# Side-chain mutations in a nanobody designed against a KTSC domain-containing protein

Target, a KTSC domain-containing protein from Alphaproteobacteria: MVRLNSSAIWRAEYDAEERLLHLWFAGDDKPYGYRDVPEEVFDDLCAAESQGRYFAAHIRDRYEVIPPP

Starting nanobody (VHH): QVQLVESGGGLVQAGGSLRLSCAASGSSLILLRMGWYRQAPGKQRELVAVIWVSGSTKYADSVEGRSTISSDNAKNTVYLQLSSLKPEDTAVYYCNARYRSRGNPAERYDYWGQGTQVTVSS

Predicted starting complex, target first:
Amino acid sequence: MVRLNSSAIWRAEYDAEERLLHLWFAGDDKPYGYRDVPEEVFDDLCAAESQGRYFAAHIRDRYEVIPPP
Amino acid sequence: QVQLVESGGGLVQAGGSLRLSCAASGSSLILLRMGWYRQAPGKQRELVAVIWVSGSTKYADSVEGRSTISSDNAKNTVYLQLSSLKPEDTAVYYCNARYRSRGNPAERYDYWGQGTQVTVSS
């Protein structure tokens, strides 16, 4: 089993009213949704040196996930 | 300690266009996002558009499709292009920049410009 650069993110969108984060990972054209994400987390994701490493450390397995449609 | 300098406001006829600029002074803080808000007389200040340092953007519904926010990261400058202007767009437009501390990531700061008047005549 390999966990490669699947955490490479090429697009991120955030809805502050719904506290809903959408992330598009390399190789995918449909996003994963993450519920109840604070705006501060989105701010920090955007400013991170590596968005993929930030995701792995601070987002993965910490929020309810909505699989791609 | 961050200063925001806005420019580009003024009087324009309905259907016209404007380009707003905002430059942030240098800082040891970490820039997270910049954007534009506006306040018309008797109304609450509302979001117009924001851009994160990643390039992610958000627009208010009222300007979606006729506005474009962009940034020049090397100059700490954000631009807002408004087109197809309506009298309802008349407001004071404020530049906003959000930062966080390098030493304490929980410390966050919002800075605001003094505002620039945009007036759209019918």
């Amino acid at each position: 089993m390999v966990r490669l650069n699947s955490s490479a993110i090429w697009r991120a969108e955030y809805d502050a009213e719904e506290r809903l984060l959408h992330l598009w990972f390399a190789g995918d054209d449909k996003p994963y949704g993450y519920r109840d994400v604070p705006e501060e987390v989105f701010d920090d994701l955007c400013a991170a040196e590596s968005q993929g490493r930030y995701f792995a450390a601070h987002i993965r397995d910490r929020y309810e996930v909505i699989p791609p449609p | 300690q961050v200063q925001l300098v806005e420019s580009g406001g003024g009087l324009v006829q309905a259907g016209g266009s404007l380009r707003l600029s905002c430059a942030a002074s240098g800082s040891s803080l970490i820039l997270l996002r910049m954007g534009w808000y506006r306040q018309a007389p008797g109304k609450q200040r509302e979001l117009v558009a924001v851009i994160w340092v990643s390039g992610s953007t958000k627009y208010a519904d009222s300007v979606e499709g006729r506005s474009t926010i962009s940034s020049d990261n090397a100059k700490n400058t954000v631009y807002l292009q408004l087109s197809s202007l309506k009298p309802e767009d008349t407001a004071v437009y404020y530049c906003n920049a959000r930062y966080r501390s390098r030493g304490n990531p929980a410390e966050r700061y919002d800075y605001w410009g003094q505002g620039t008047q945009v007036t759209v005549s019918s």

The starting design sat against a helical, acidic stretch of the target. Binder Arg33, Arg98, Arg100 and Arg108 formed salt bridges among target Glu39, Asp43 and Asp44, while the binder's CDR2 loop covered target Phe42, Cys46 and Ala47. Numbering is sequential along each chain, with no antibody scheme applied.

All structures and binding outcomes here were computed rather than measured. Each trial mutated the baseline, the best design up to that point, and was compared with it.

## Trial 1: p.Trp52Val

The CDR2 mutation p.Trp52Val was predicted to weaken binding greatly and was rejected. Binder Trp52 had rested against target Phe42 and Cys46 and hydrogen-bonded to Asp43. Valine has neither the broad ring nor its NH donor, which probably explains why the variant could not be placed reliably.

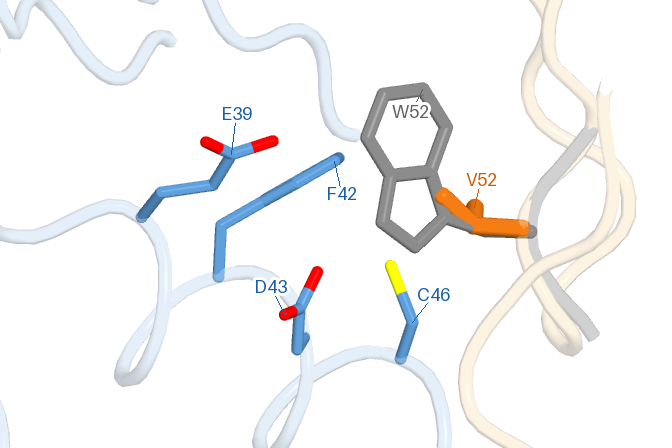
The p.Trp52Val variant laid onto the earlier pose near target Phe42, Asp43 and Cys46, with the old side chain gray, the new one orange and target residues blue. Dashes in these pictures mark polar contacts in a single prediction; the text goes by what most predictions agree on, which may be fewer bonds.

## Trial 2: p.Leu32Gly and p.Val53Ile

Together, p.Leu32Gly (CDR1) and p.Val53Ile (CDR2) were computed to be favorable and became the baseline. Binder Leu32 had lain against target Asp43, whereas Gly32 only grazed Ala47; Ile53 kept valine's contact with Ala47.

The pose shifted. Binder Trp52 gained target Val2 and Ala47, and the Ser54 backbone hydrogen-bonded to target Asn5. Lost were the binder-to-target contacts Arg33–Glu39, Ser54–Cys46 (packing) and Ser56–Ala12. Removing a hydrophobic side chain beside a carboxylate may have allowed a better fit, but neither mutation was tested alone.

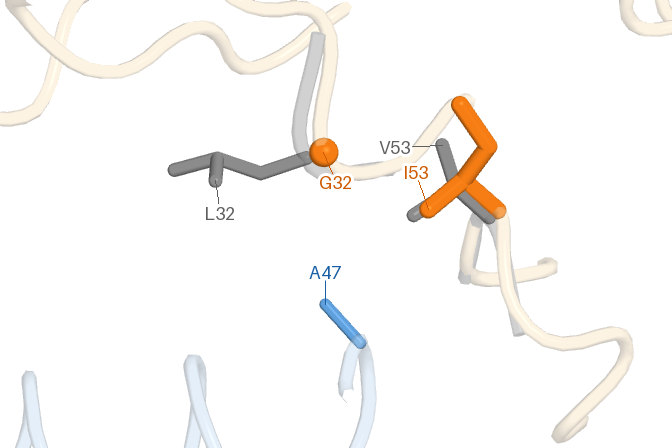
Mutations p.Leu32Gly and p.Val53Ile near target Ala47, with the old binder laid onto the new pose.

## Trial 3: p.Trp52Phe and p.Ser56Pro

The predicted effect of p.Trp52Phe with p.Ser56Pro was strongly negative, and both were dropped. No dependable pose emerged. Phenylalanine cannot reproduce the hydrogen bond from binder Trp52 to target Asp43. Proline removes the hydroxyl of binder Ser56, a residue that had hydrogen-bonded to target Asn5, Cys46 and Gln51, and constrains the loop. Either could have been responsible.

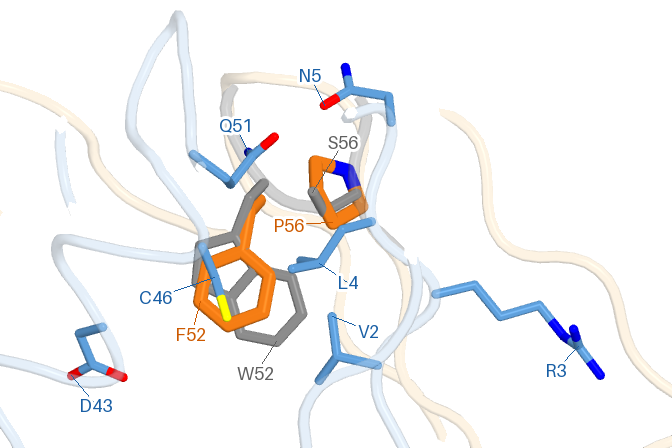
Mutations p.Trp52Phe and p.Ser56Pro with target Leu4, Asn5, Asp43, Cys46 and Gln51.

## Trial 4: p.Ser54Gly

The CDR2 mutation p.Ser54Gly was expected to reduce affinity, so serine stayed. Binder Gly54 kept the backbone hydrogen bond to target Asn5 but lost serine's bond to the Cys46 backbone and its contact with Ala47. New contacts, including a salt bridge from binder Arg100 to target Asp44, apparently did not compensate.

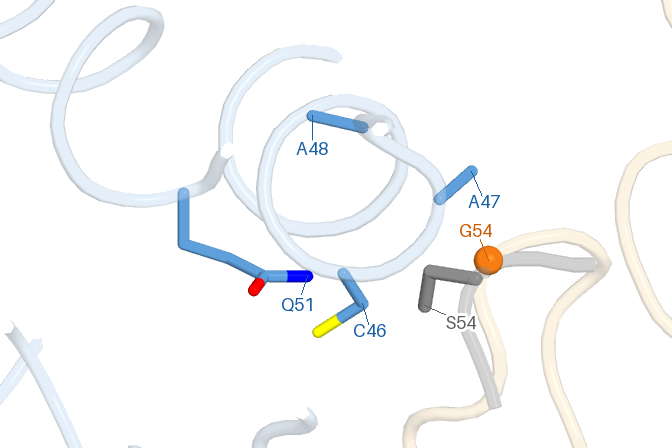
Mutation p.Ser54Gly with target Cys46, Ala47 and Gln51.

## Trial 5: p.Ser56Tyr

With p.Ser56Tyr, the design was less likely to bind, by the model, and the baseline stood. Binder Tyr56 reached target Cys46 and the Ala12 backbone, giving up serine's contacts with Leu4, Asn5 and Gln51. Binder Lys58 gained a salt bridge to target Glu13, but binder Trp52, Ser54 and Thr57 lost their contacts with target Val2, Asn5 and Arg3, respectively. The ring probably pushed CDR2 off the target's N-terminal segment.

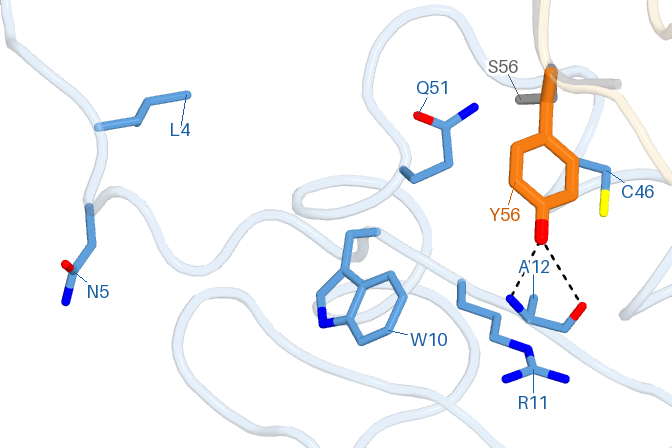
Mutation p.Ser56Tyr with target Leu4, Asn5, Ala12, Cys46 and Gln51.

## Trial 6: p.Tyr59Trp and p.Arg108Leu

Combining p.Tyr59Trp (CDR2) with p.Arg108Leu (CDR3) was computed to be highly unfavorable, and neither was kept. The complex became uncertain. Binder Tyr59 had only brushed target Met1, whereas Arg108 had engaged Glu40 and formed salt bridges with Asp43 and Asp44. Leucine's lack of charge is the likelier cause, although it was not isolated.

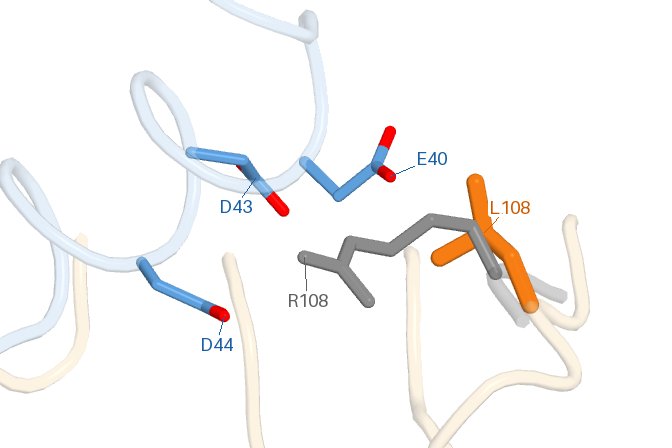
Mutation p.Arg108Leu laid onto the earlier pose near target Glu40, Asp43 and Asp44.

## Trial 7: p.Ser56Ala

The mutation p.Ser56Ala was predicted to strengthen binding and was carried forward. Binder Ala56 kept the contact with target Leu4 while losing serine's hydrogen bonds to Asn5, Cys46 and Gln51. The contacts alone do not explain the gain. Possibly those bonds did not repay the cost of stripping water from a hydroxyl, making a methyl group the better fit.

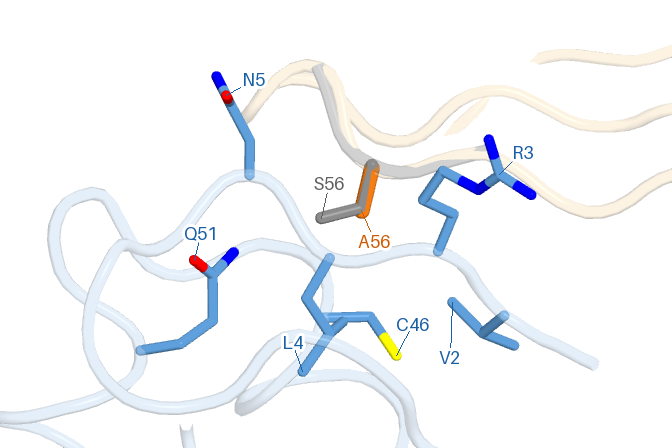
Mutation p.Ser56Ala with target Leu4, Asn5, Cys46 and Gln51.

## Trial 8: p.Ala56Phe and p.Thr57Tyr

The CDR2 pair p.Ala56Phe and p.Thr57Tyr was expected to reduce affinity sharply and was discarded. Binder Phe56 left target Leu4 for Arg11, Ala12, Cys46 and Gln51. Binder Tyr57 lost threonine's backbone pairing with target Arg3, and binder Ser54 lost a hydrogen bond to target Gln51, although binder Arg33 gained a salt bridge to target Asp43. The resemblance to trial 5 suggested that a ring at position 56 displaced the loop.

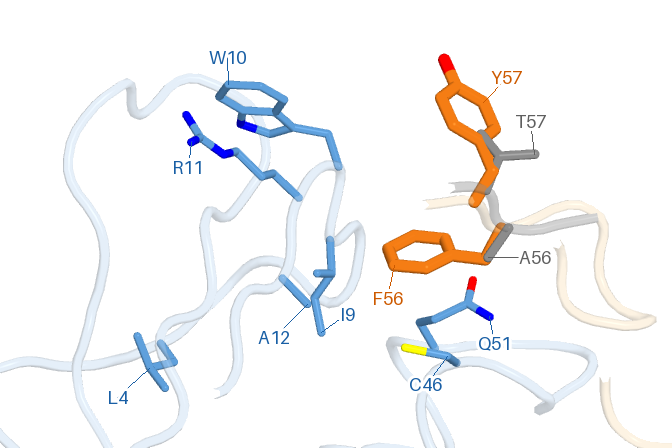
Mutations p.Ala56Phe and p.Thr57Tyr with target Leu4, Arg11, Ala12, Cys46 and Gln51.

## Trial 9: p.Pro105Asn

The predicted effect of p.Pro105Asn in CDR3 was roughly neutral, and the baseline was retained. Neither side chain held a persistent contact with the target. Binder Ile53 lost its contact with target Ala47 at little apparent cost.

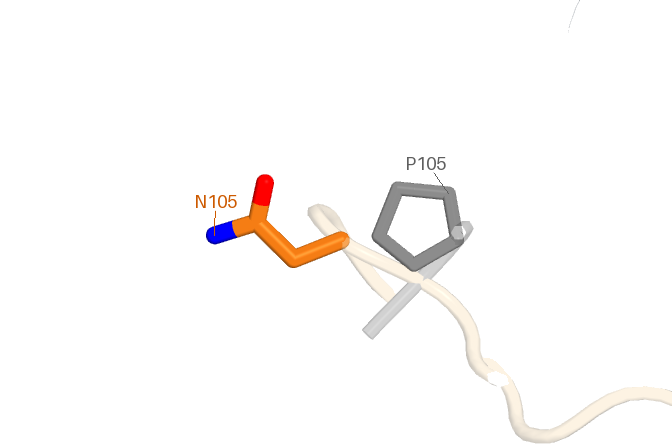
Mutation p.Pro105Asn, with no target residue close enough to draw.

## Trial 10: p.Trp52Phe and p.Pro105Lys

Pairing p.Trp52Phe with p.Pro105Lys was predicted to weaken binding severely, and both were rejected. The binder had no credible placement. Since binder Pro105 made no lasting contact and had tolerated asparagine, suspicion fell on Phe52, which offers less surface than tryptophan and no donor for target Asp43.

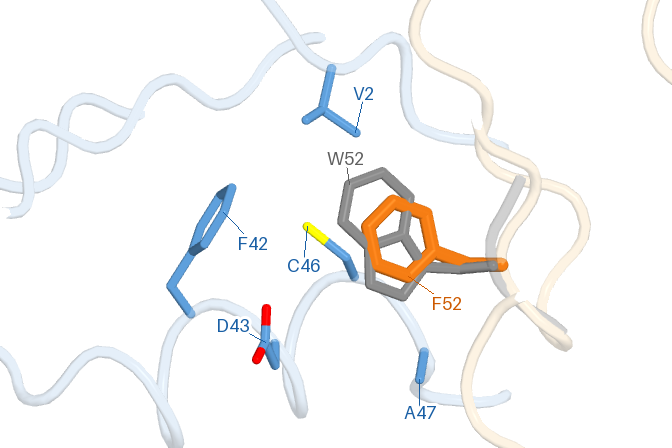
Mutation p.Trp52Phe with target Val2, Phe42, Asp43, Cys46 and Ala47.

## Trial 11: p.Gly55Ile and p.Arg108Tyr

A design carrying p.Gly55Ile and p.Arg108Tyr was much less likely to bind, by the model, and was set aside. Its pose was unresolved. Binder Gly55 had lightly contacted target Asn5, and a branched side chain might crowd that spot or strain CDR2. Binder Tyr108 could not replace arginine's salt bridges to target Asp43 and Asp44. The two effects were not separable.

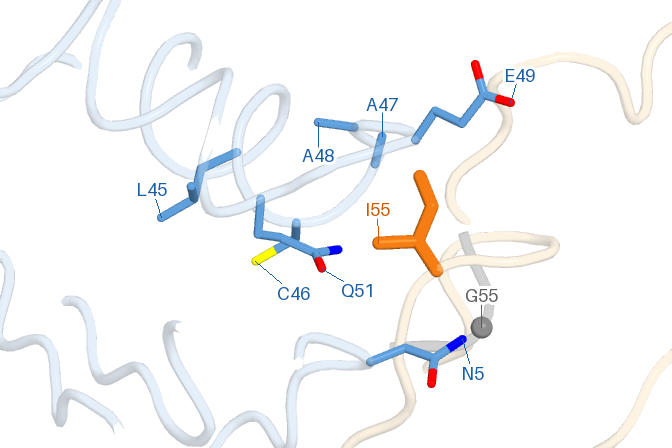
Mutation p.Gly55Ile laid onto the earlier pose near target Asn5, Cys46, Ala47 and Gln51.

## Trial 12: p.Pro105Tyr

The mutation p.Pro105Tyr left predicted affinity about unchanged and was not adopted. Like proline and asparagine, tyrosine found no stable partner on the target, suggesting that this binder position lay outside the working interface.

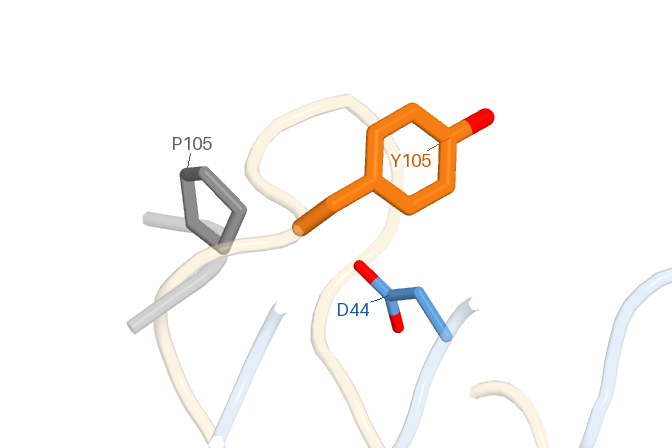
Mutation p.Pro105Tyr near target Asp44.

## Trial 13: p.Trp52Leu

On its own, p.Trp52Leu was computed to be very unfavorable, and tryptophan was retained. No trustworthy complex was obtained. Binder Trp52 had spanned target Val2, Cys46 and Ala47 while bonding to Asp43. With leucine faring like valine, hydrophobicity alone appeared insufficient.

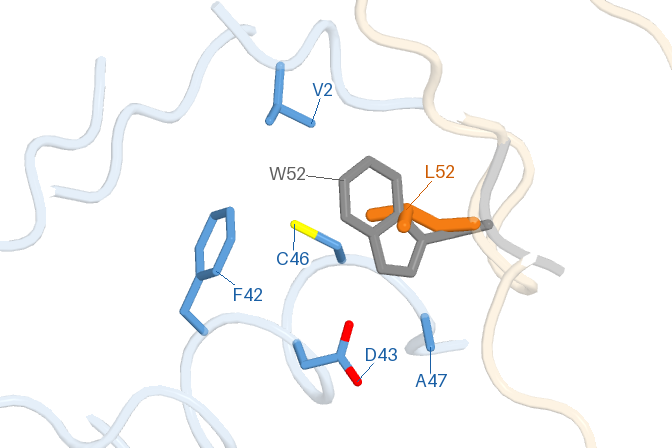
Mutation p.Trp52Leu laid onto the earlier pose near target Val2, Asp43, Cys46 and Ala47.

## Trial 14: p.Ala56Pro and p.Lys58Glu

For p.Ala56Pro with p.Lys58Glu, the predicted effect was markedly negative, and the pair was dropped. The binder could not be positioned with confidence. Its Ala56 had contacted target Leu4, and its Lys58 had lain along target Met1 and Val2. Proline may have distorted CDR2, or glutamate may have been repelled by the acidic target.

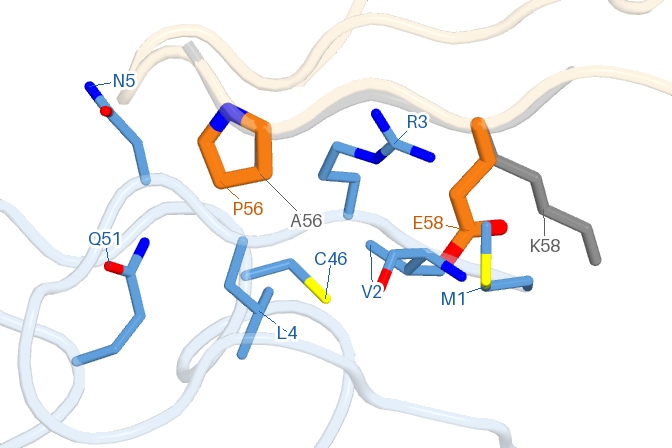
Mutations p.Ala56Pro and p.Lys58Glu with target Met1, Val2 and Leu4.

## Trial 15: p.Gly32Asn and p.Thr57Tyr

Introducing p.Gly32Asn with p.Thr57Tyr was expected to enhance affinity, and both entered the baseline. Where glycine had only grazed target Ala47, binder Asn32 sat against it and hydrogen-bonded to Asp43 and Asp44, as suits an amide facing carboxylates. Binder Tyr57 kept the backbone pairing with target Arg3 and added packing against that residue. Either mutation may have contributed, and the result further implicated Phe56 in trial 8.

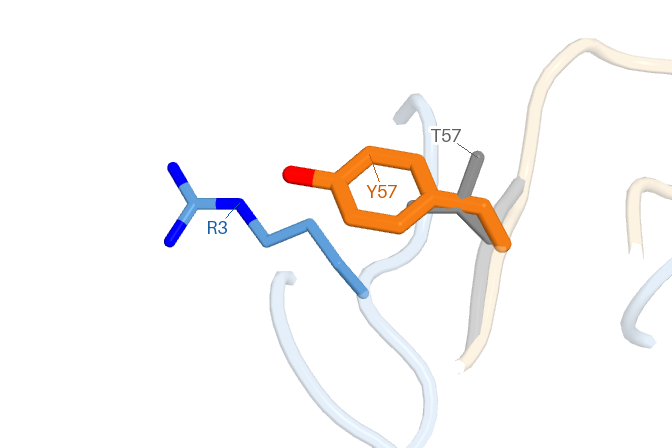
Mutation p.Thr57Tyr with target Arg3.

## Trial 16: p.Tyr57Asp and p.Arg98Thr

The combination of p.Tyr57Asp and p.Arg98Thr (CDR3) was predicted to weaken binding and was not kept. Binder Asp57 retained the backbone pairing and exchanged packing for a salt bridge with target Arg3. Binder Thr98 lost arginine's salt bridge to target Glu39 and merely skimmed Asp43, which gained a salt bridge from binder Arg33. The new charge pairs apparently did not offset the losses, though neither mutation was isolated.

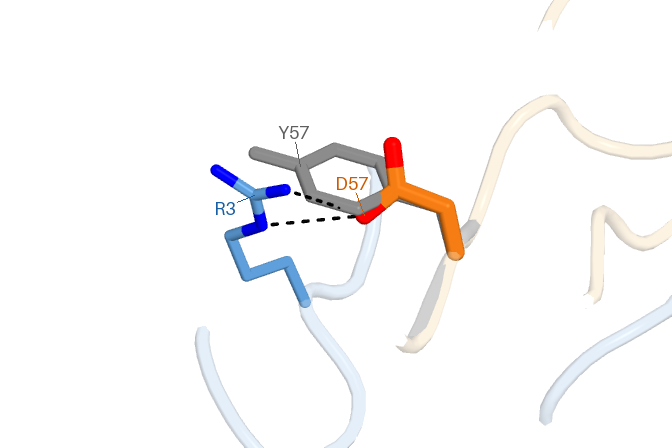
Mutation p.Tyr57Asp with target Arg3.

## Final design

The best design came from trial 15 and differed from the start by p.Leu32Asn, p.Val53Ile, p.Ser56Ala and p.Thr57Tyr. It was far more likely to bind, by the model, and its interface was predicted with confidence.

Final sequence: QVQLVESGGGLVQAGGSLRLSCAASGSSLILNRMGWYRQAPGKQRELVAVIWISGAYKYADSVEGRSTISSDNAKNTVYLQLSSLKPEDTAVYYCNARYRSRGNPAERYDYWGQGTQVTVSS

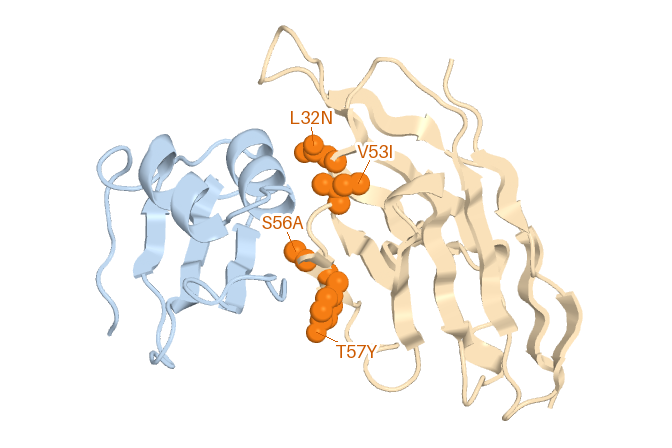
The whole final complex, with the target pale blue, the binder pale orange and side chains differing from the start as orange spheres.

## What the predictions favor

The predictions favor tryptophan at binder position 52, covering target Val2, Phe42, Cys46 and Ala47 while donating a hydrogen bond to Asp43. Every design that replaced it was predicted to bind far more weakly.

Along the target's N-terminal segment, they favor a close-fitting CDR2: serine at 54 for hydrogen bonds to Asn5, Cys46 and Gln51, and a small, nonpolar alanine at 56 against Leu4. Backbone pairing between binder position 57 and target Arg3 appears worth preserving. Binder Tyr57, Ile53 and Lys58 supply packing, though their individual value was not established.

At the acidic patch of target Glu39, Glu40, Asp43 and Asp44, they favor cations and hydrogen-bond donors, namely binder Arg98, Arg108 and Asn32, on evidence from paired mutations.

They disfavor glycine at binder position 54 and aromatic rings at 56. Proline at 56, isoleucine at 55, glutamate at 58 and uncharged residues at 98 or 108 also warrant caution, having appeared only in unfavorable pairs. Changing position 105 offered no predicted gain.